# Fitting a nanobody to a PPPDE domain-containing protein

The surface considered here is a patch of loops, with some helical and strand residues, on a PPPDE domain-containing protein from Zooxanthella nutricula. It mixes hydrophobic, polar and charged side chains with several glycines.

The target sequence, possibly one domain of the protein: MNHWSVRPSGRRERTATRAPPLPAGCPRRAGQRLATGRSLAAWRKRLAVQGSPNLAHVRVAATPIGPSLPGLQAYHTSVLINDKEYAFGGRGILRSAGPQSHLLESDGLCRTALLDFGMTDVSLTDFERQMAPIFRKGTYDVLRKNCNSFTSCAVFLLTGQQLDTSYSYVESLGCWLDSLGLVRVLSGGKYVPNERAEDFDKDRVVRQLRRPSSLGATSSDGTPTRGCWG

The starting nanobody: QVQLVESGGGLVQAGGSLRLSCAASGYTFSTVTMGWYRQAPGKERELVAGIDLLRGTTYYADSVKGRFTISRDNAKNTVYLQMNSLKPEDTAVYYCAARVFLDFGFLYWGQGTQVTVSS

Structure prediction before any mutation:
């Protein structure tokens, strides 16, 4: 049973996971948004996780990008494991300290939401070992295999949860339109599908990822999806 | 893919001016956002100025506001950073960065250009 969620108005999503309230949805607290010293270092302090040496805190940073149309909003997402960011783009998996891939579009991180996915006992070594062969340099496709595809697979590997499909609704719609040839025509030839991403199938990848059973999470549910969604 | 080449760095006396250029090549018509980061020795990379090419809005870090101006020349696919009233604290490697429509998940980076402000 595959279907798309109706896209909510605004920038907030009701998800299957609990999202932290701040710093997401910034225009609320003007004093906090005007804070001098808003920097990567300040964000790293907010992302710091204390407590268990065997567990890391998994969050997703999500920033709206591109034009805002009613009911139709594109996002850039990345996964944060404690204070380390992992994101996927044309040069492969990028690692940084804090949500560096969001800074240019985030208006001082005001437009960036943090979504809390809880804790993981998956090691960084195992995470990187499983994700790297899948999300290789040169295999990025804005519609079929993008930052949101990576974030969704990463969150599943780390926590067994899925990123809400509303974050990738625009590229899913784009994939459907491209199966009719429309995106290439409507983009004036600027979108050219990356053949190195042609066989990417998020549901197949989810079934291949190996989670440790100690968190009670299970492997993928085996629900395949054709390769045009993110 | 998009390639970014910075130029215009160098040595300048405090109170002086420099203009940095970032020429974008490749598939630049779909560039959505461009900007400048800097990294001083022993410090973290910080966003200095940015321009949203879709909305036309600009951003400046508080430390450079009023002294630096970001601008663009679409005909040359180039973004400029005019740096006036330079201070020794502005000494850093300056990096151009861009996000393009067809690769939303990634910032493209230049190789950087050194700016040194002597007192």

All the structures and binding effects described here are computed, and none is measured at the bench. Residues are numbered sequentially along each chain, without an antibody numbering scheme. Each mutant is built from and compared with the current lead, the best design so far. The starting nanobody, which the calculation cannot place reliably on the target, is the first lead.

## Positions in the three CDR loops

Gly35→Glu, in CDR1, is disfavored by the calculation. It adds bulk and negative charge where there was no side chain. Neither version has a dependable pose, so contacts cannot explain the result, and Gly35 stays.

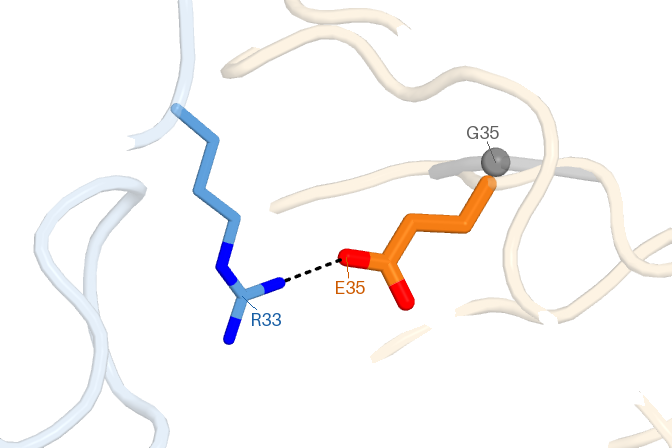
Gly35→Glu near target Arg33, with the old binder laid onto the new pose; close-ups show the old side chain in gray, the new one in orange and target residues in blue. In every panel, a dashed line is a polar contact in that particular model; only those that persist from model to model count as bonds in the text.

Leu54→Asn/Phe106→Asn is predicted to bind far more tightly. The nanobody now settles into a defined pose, with Asn54 of CDR2 against target Gly66, and Asn106 of CDR3 lying against target Arg91 and hydrogen bonding to it. Polar amides may suit these loops better than hydrophobic groups, although neither mutation can be credited alone. The double mutant becomes the current lead.

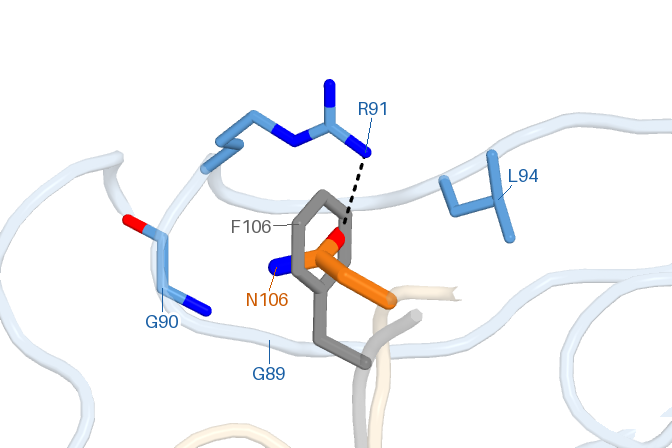
Phe106→Asn with target Gly89, Gly90, Arg91 and Leu94.

## Charged residues in CDR2 and CDR3

Arg99→Ile, in CDR3, is predicted to weaken binding greatly. In the current lead, Arg99 rests against target Glu105, forms a salt bridge with it and hydrogen bonds to the backbone of target Ser101. An isoleucine side chain can make neither polar interaction, and the mutant has no reliable pose.

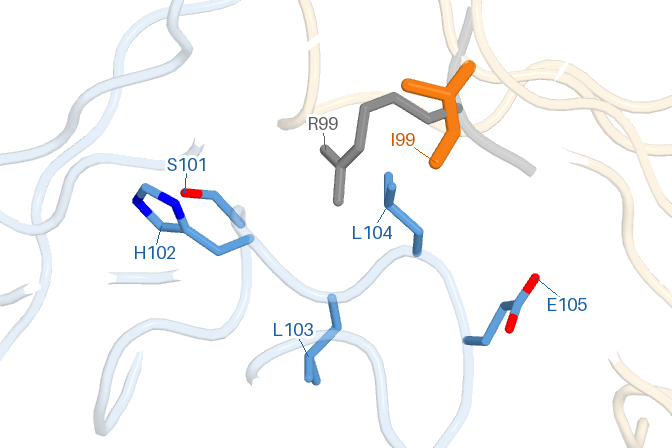
Arg99→Ile beside the target stretch from Ser101 to Glu105.

For Arg99→Gln, the predicted effect is strongly negative. Glutamine can still donate hydrogen bonds, yet the placement again becomes uncertain. Polarity alone seems insufficient opposite target Glu105, which suggests a need for arginine's charge or reach.

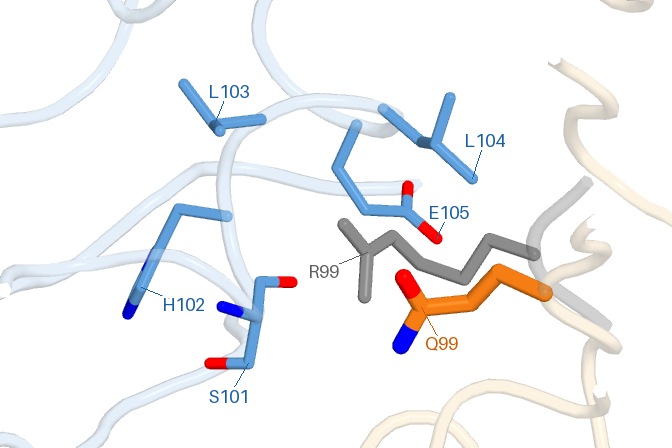
Arg99→Gln with target Ser101, His102, Leu103, Leu104 and Glu105.

Arg55→Gln, in CDR2, is predicted to diminish binding sharply. Arg55 lies against target Arg111, bringing two positive charges close together. Removing one might seem helpful, but the mutant loses its defined pose. Arginines can stack through their flat guanidinium groups, so this contact may be worth more than the repulsion costs.

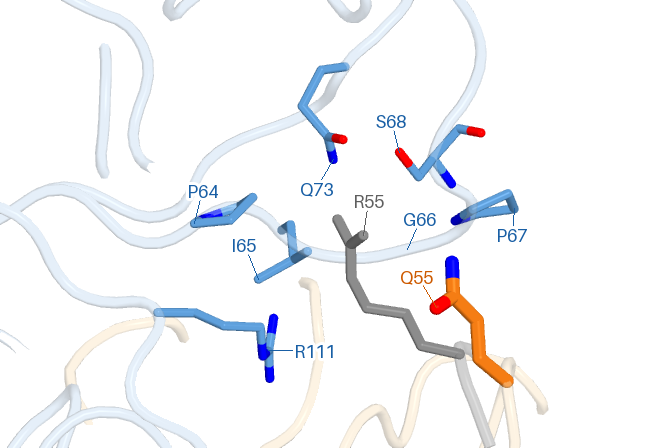
Arg55→Gln laid onto the earlier design's pose, near target residues including Ile65, Gly66, Gln73 and Arg111.

Asp103→Asn/Phe104→Ile, in CDR3, is heavily disfavored by the calculation. In the current lead, Asp103 hydrogen bonds to the backbone of target Gly90, while Phe104 nestles among target Ile65, His76 and Val142. The mutant cannot be placed with confidence. Losing the charge, the aromatic ring or both could be responsible.

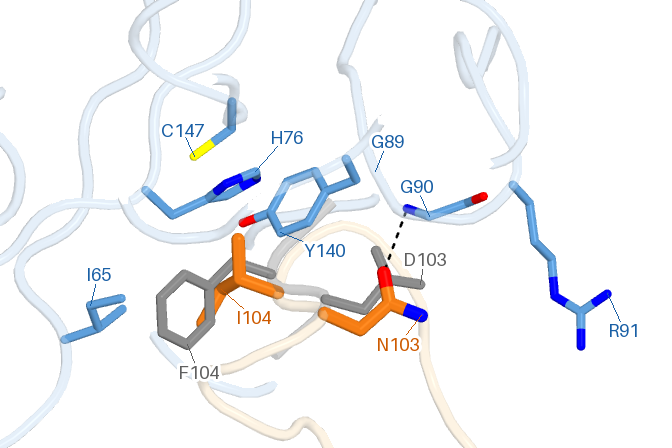
Asp103→Asn/Phe104→Ile among target residues including Ile65, His76, Gly90 and Tyr140.

Asp52→Asn, in CDR2, is predicted to strengthen binding. Asp52 only grazes target Arg111, and Asn52 has no stable contact, so the benefit appears indirect. The pose shifts: binder Tyr27 meets target Lys190, binder Phe101 meets target Ile65, and binder Thr57 hydrogen bonds to target Asp107. Meanwhile, binder Arg99, Asp103 and Asn106 lose their hydrogen bonds to target Ser101, Gly90 and Arg91, respectively.

Removing a negative charge may let CDR2 approach the acidic target Asp107 more easily. Asn52 joins Asn54 and Asn106 in the current lead.

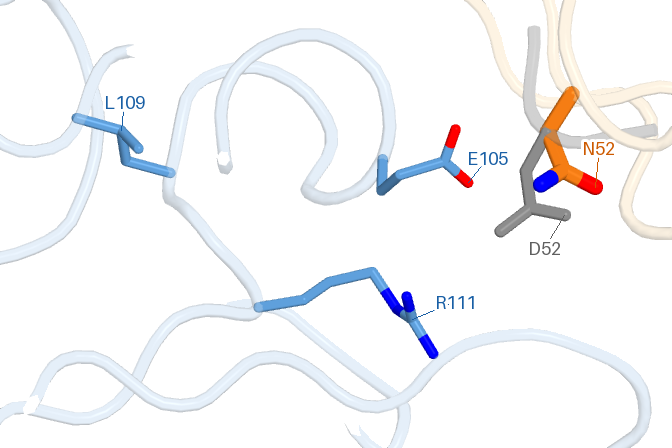
Asp52→Asn with target Glu105, Leu109 and Arg111.

On this new background, the Arg99→Ile mutant is predicted to bind much more weakly. Arg99 no longer bonds to target Ser101 in the current lead, but it retains its packing and salt bridge with target Glu105. Isoleucine again leaves no trustworthy pose, pointing to that charge pair as the important interaction.

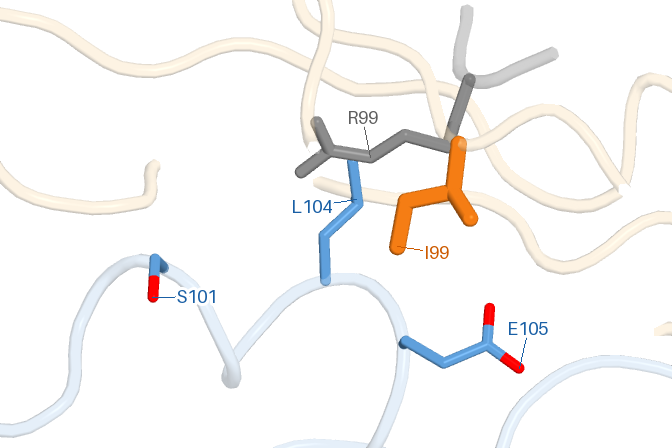
Arg99→Ile with target Ser101, Leu104 and Glu105.

Arg55→Gly has a large negative predicted effect. Besides touching target Arg111, Arg55 now forms a salt bridge with target Asp107, whereas glycine makes no lasting contact. The nanobody moves, its Thr57 loses the hydrogen bond to target Asp107, and its Phe101 leaves target Ile65 and Ala74. Arg55 therefore seems to help position residues in both CDR2 and CDR3.

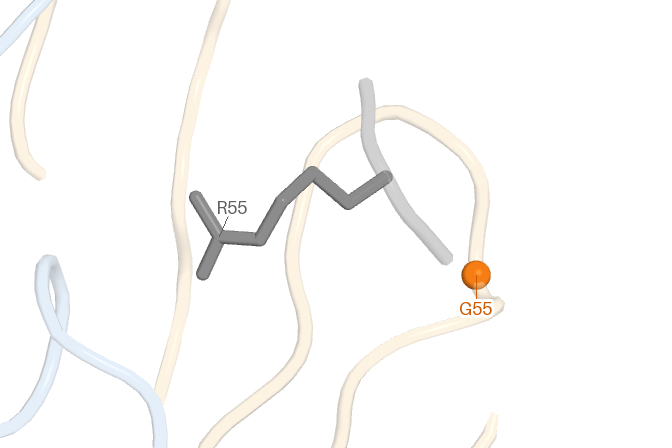
Arg55→Gly, with the old binder laid onto the new pose and no target residue close enough to draw.

## CDR3 and the adjoining CDR1

Val32→Ile/Phe104→Pro is predicted to weaken binding substantially. In CDR1, either residue at position 32 just brushes target Glu105. Phe104 sits against target Ile65, His76 and Glu105, while proline contacts target Ile65, Tyr140 and Val142.

In the altered pose, binder Arg99 and Asp103 regain their hydrogen bonds to the target backbone, but binder Tyr27 leaves target Lys190 and binder Phe101 leaves target Ile65 and Gly66. Proline removes the aromatic ring and constrains the loop, although this pair alone cannot show which mutation is responsible.

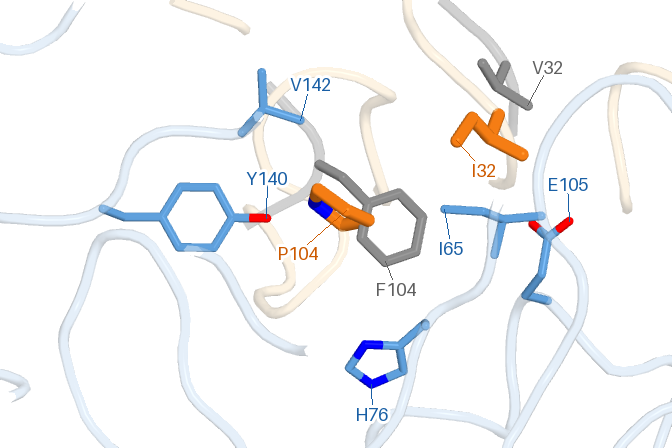
Val32→Ile/Phe104→Pro with target Ile65, His76, Glu105, Tyr140 and Val142.

Asn106→Ala is strongly disfavored by the calculation. Asn106 makes only glancing contact with target Gly90 and Arg91 in the current lead, yet alanine leaves the nanobody without a reliable placement. Such light contacts do not explain so large a change.

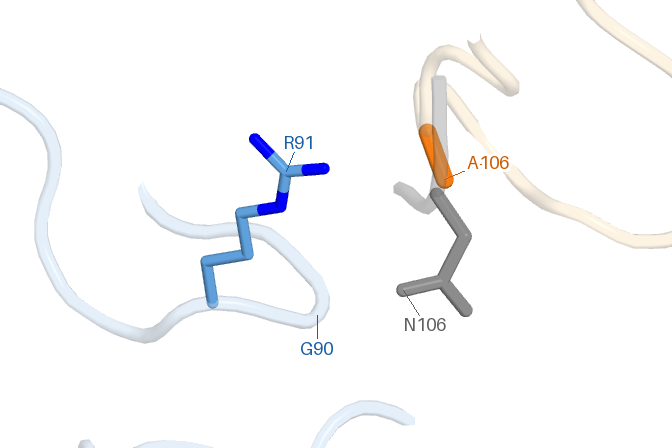
Asn106→Ala laid onto the earlier design's pose, beside target Gly90 and Arg91.

Asn106→Gly is predicted to diminish binding greatly. Glycine skims target Phe88, Gly89 and Gly90 in a shifted pose. New contacts include binder Leu102 against target Val142, but binder Phe101 leaves target Ile65 and Ala74, and binder Gly105 loses its backbone hydrogen bond with target Gly90. Together with the alanine result, this suggests that asparagine helps shape the loop.

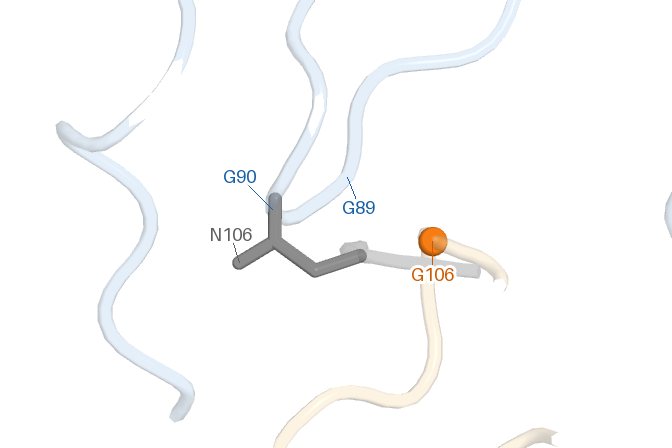
Asn106→Gly near target Gly89 and Gly90, with the old binder laid onto the new pose.

The Phe104→Ala mutant is predicted to bind far more weakly. The ring's packing against target Ile65, His76 and Glu105 gives way to hydrogen bonds from the alanine backbone to target His76 and Tyr140. As the nanobody shifts, its Thr33 and Arg99 gain contacts, while its Tyr27 leaves target Lys190 and its Gly105 loses the bond to target Gly90. The new hydrogen bonds apparently cannot replace a large, well-seated ring.

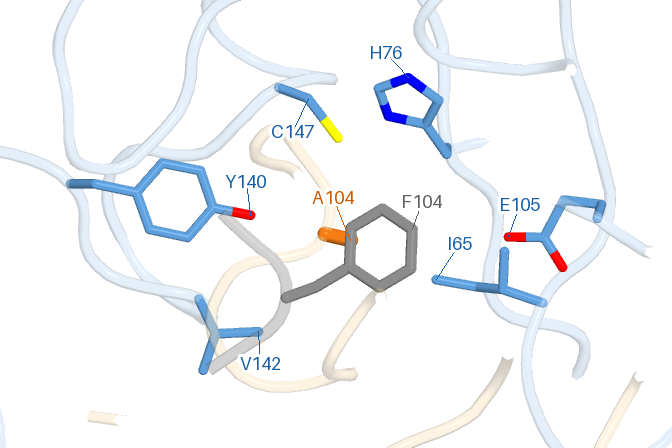
Phe104→Ala among target residues including Ile65, His76, Glu105 and Tyr140.

For Val32→Ile/Arg99→Ile, the predicted effect is strongly negative. Ile32 has no consistent contact, and Ile99 lies against target Leu104 and Glu105 without the salt bridge. The pose rearranges so that binder Arg55 pairs with target Glu105, while binder Phe104 loses target His76 and Glu105. The outcome matches that of Arg99→Ile alone, suggesting that hydrophobic packing is a poor substitute for the charge pair.

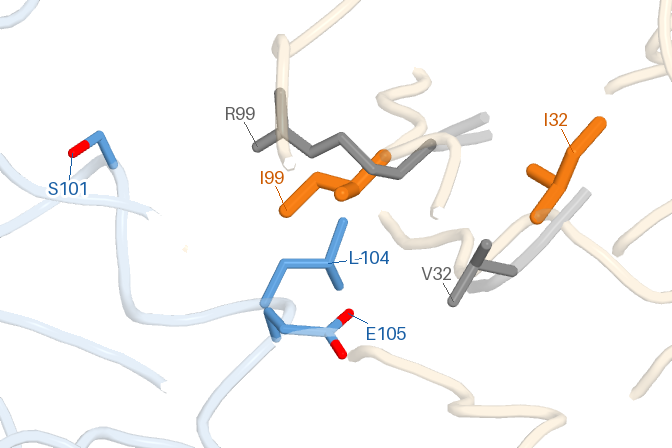
Val32→Ile/Arg99→Ile with target Ser101, Leu104 and Glu105.

Arg99→Gln, now tested alongside Asn52, is predicted to weaken binding markedly. In a shifted pose, glutamine trades the salt bridge for hydrogen bonds to the target backbone at Ser101 and Glu105. The backbone of binder Leu107 gains a bond to target Arg91, while binder Gly105 loses its bond to target Tyr140. Even with partners available, a neutral amide seems unable to stand in for arginine.

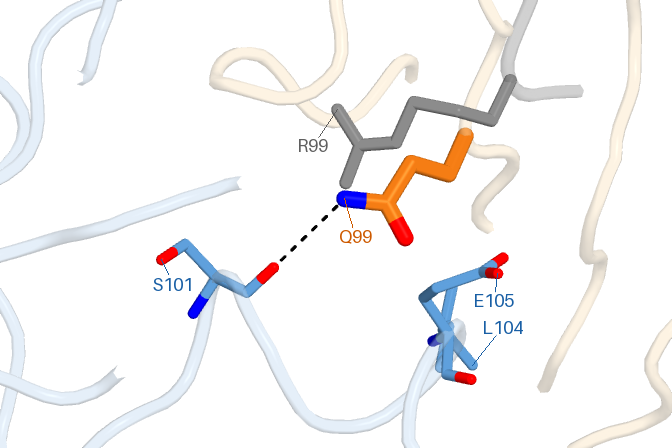
Arg99→Gln with target Ser101, Leu104 and Glu105.

Gly105→Ala is heavily disfavored by the calculation. The backbone of binder Gly105 hydrogen bonds to target Tyr140 and to the backbone of target Gly90. Alanine instead presses against that tyrosine, while binder Tyr27 loses target Lys190 and binder Phe101 loses target Ile65 and Gly66. Where backbones approach so closely, even a methyl group may be too much, or the loop may need glycine's flexibility.

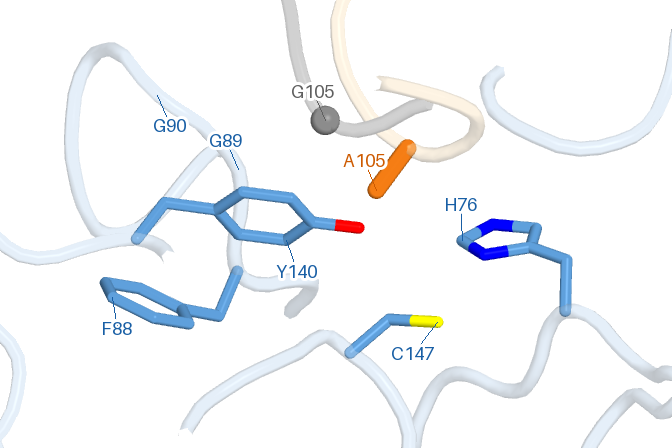
Gly105→Ala among target residues including His76, Gly89, Gly90 and Tyr140.

Val32→Ile on its own is predicted to boost binding. The larger side chain keeps a light touch on target Glu105 and also brushes target Gly66, while neighboring binder Thr33 gains packing against target Glu105. The extra carbon may seat CDR1 more snugly. This suggests that the losses in the two double mutants containing Ile32 stem from the partner mutations or the combinations. Ile32 is carried forward.

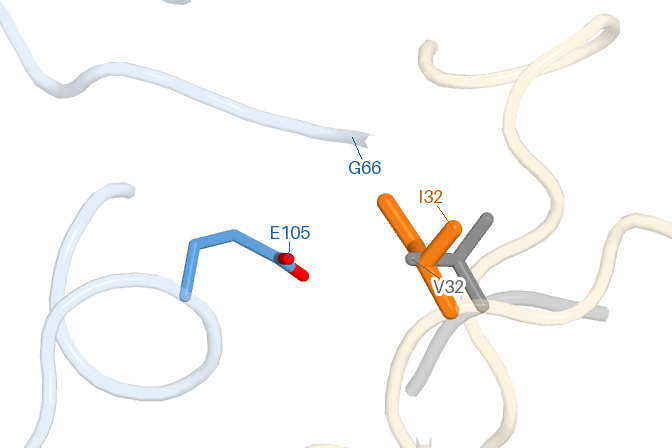
Val32→Ile with target Gly66 and Glu105.

## The whole interface

The best design overall is Val32→Ile/Asp52→Asn/Leu54→Asn/Phe106→Asn. It is predicted to bind far more tightly than the starting nanobody, and its interface is modelled with confidence.

Its sequence: QVQLVESGGGLVQAGGSLRLSCAASGYTFSTITMGWYRQAPGKERELVAGINLNRGTTYYADSVKGRFTISRDNAKNTVYLQMNSLKPEDTAVYYCAARVFLDFGNLYWGQGTQVTVSS

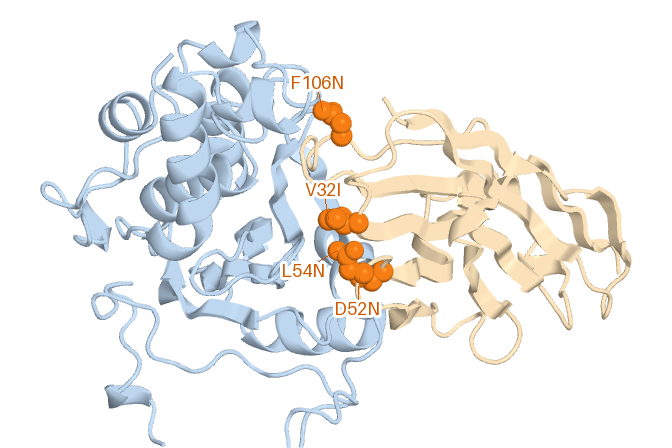
The final complex, with the target in pale blue, the binder in pale orange and the side chains that differ from the start as orange spheres.

The predictions favor a binder that meets the target's acidic residues with arginines: Arg99 for target Glu105, and Arg55 for target Asp107. Binder Thr33 and Thr57, respectively, add hydrogen bonds to the same acids. In CDR3, they favor an aromatic Phe104 against target Ile65 and His76, followed by Gly105, whose backbone bonds to target Gly90 and Tyr140. Around these, the preferred binder residues are isoleucine at 32 and asparagine at 52, 54 and 106, although Asn54 is never tested alone.

Other modelled contacts are not probed by mutation. Binder Phe101 covers target Ile65, Gly66 and Ala74, and binder Tyr27 meets target Lys190; several disfavored mutants lose some of this packing. Binder Leu47 and Tyr59 rest against target Leu103, and binder Asp62 hydrogen bonds to target Ser39.

The predictions argue against neutral replacements for either arginine, removing the ring at binder position 104, adding a side chain at 105 or trimming the one at 106, and, less certainly, glutamate at 35. They favor modest changes that leave the salt bridges, aromatic packing and close backbone approach intact.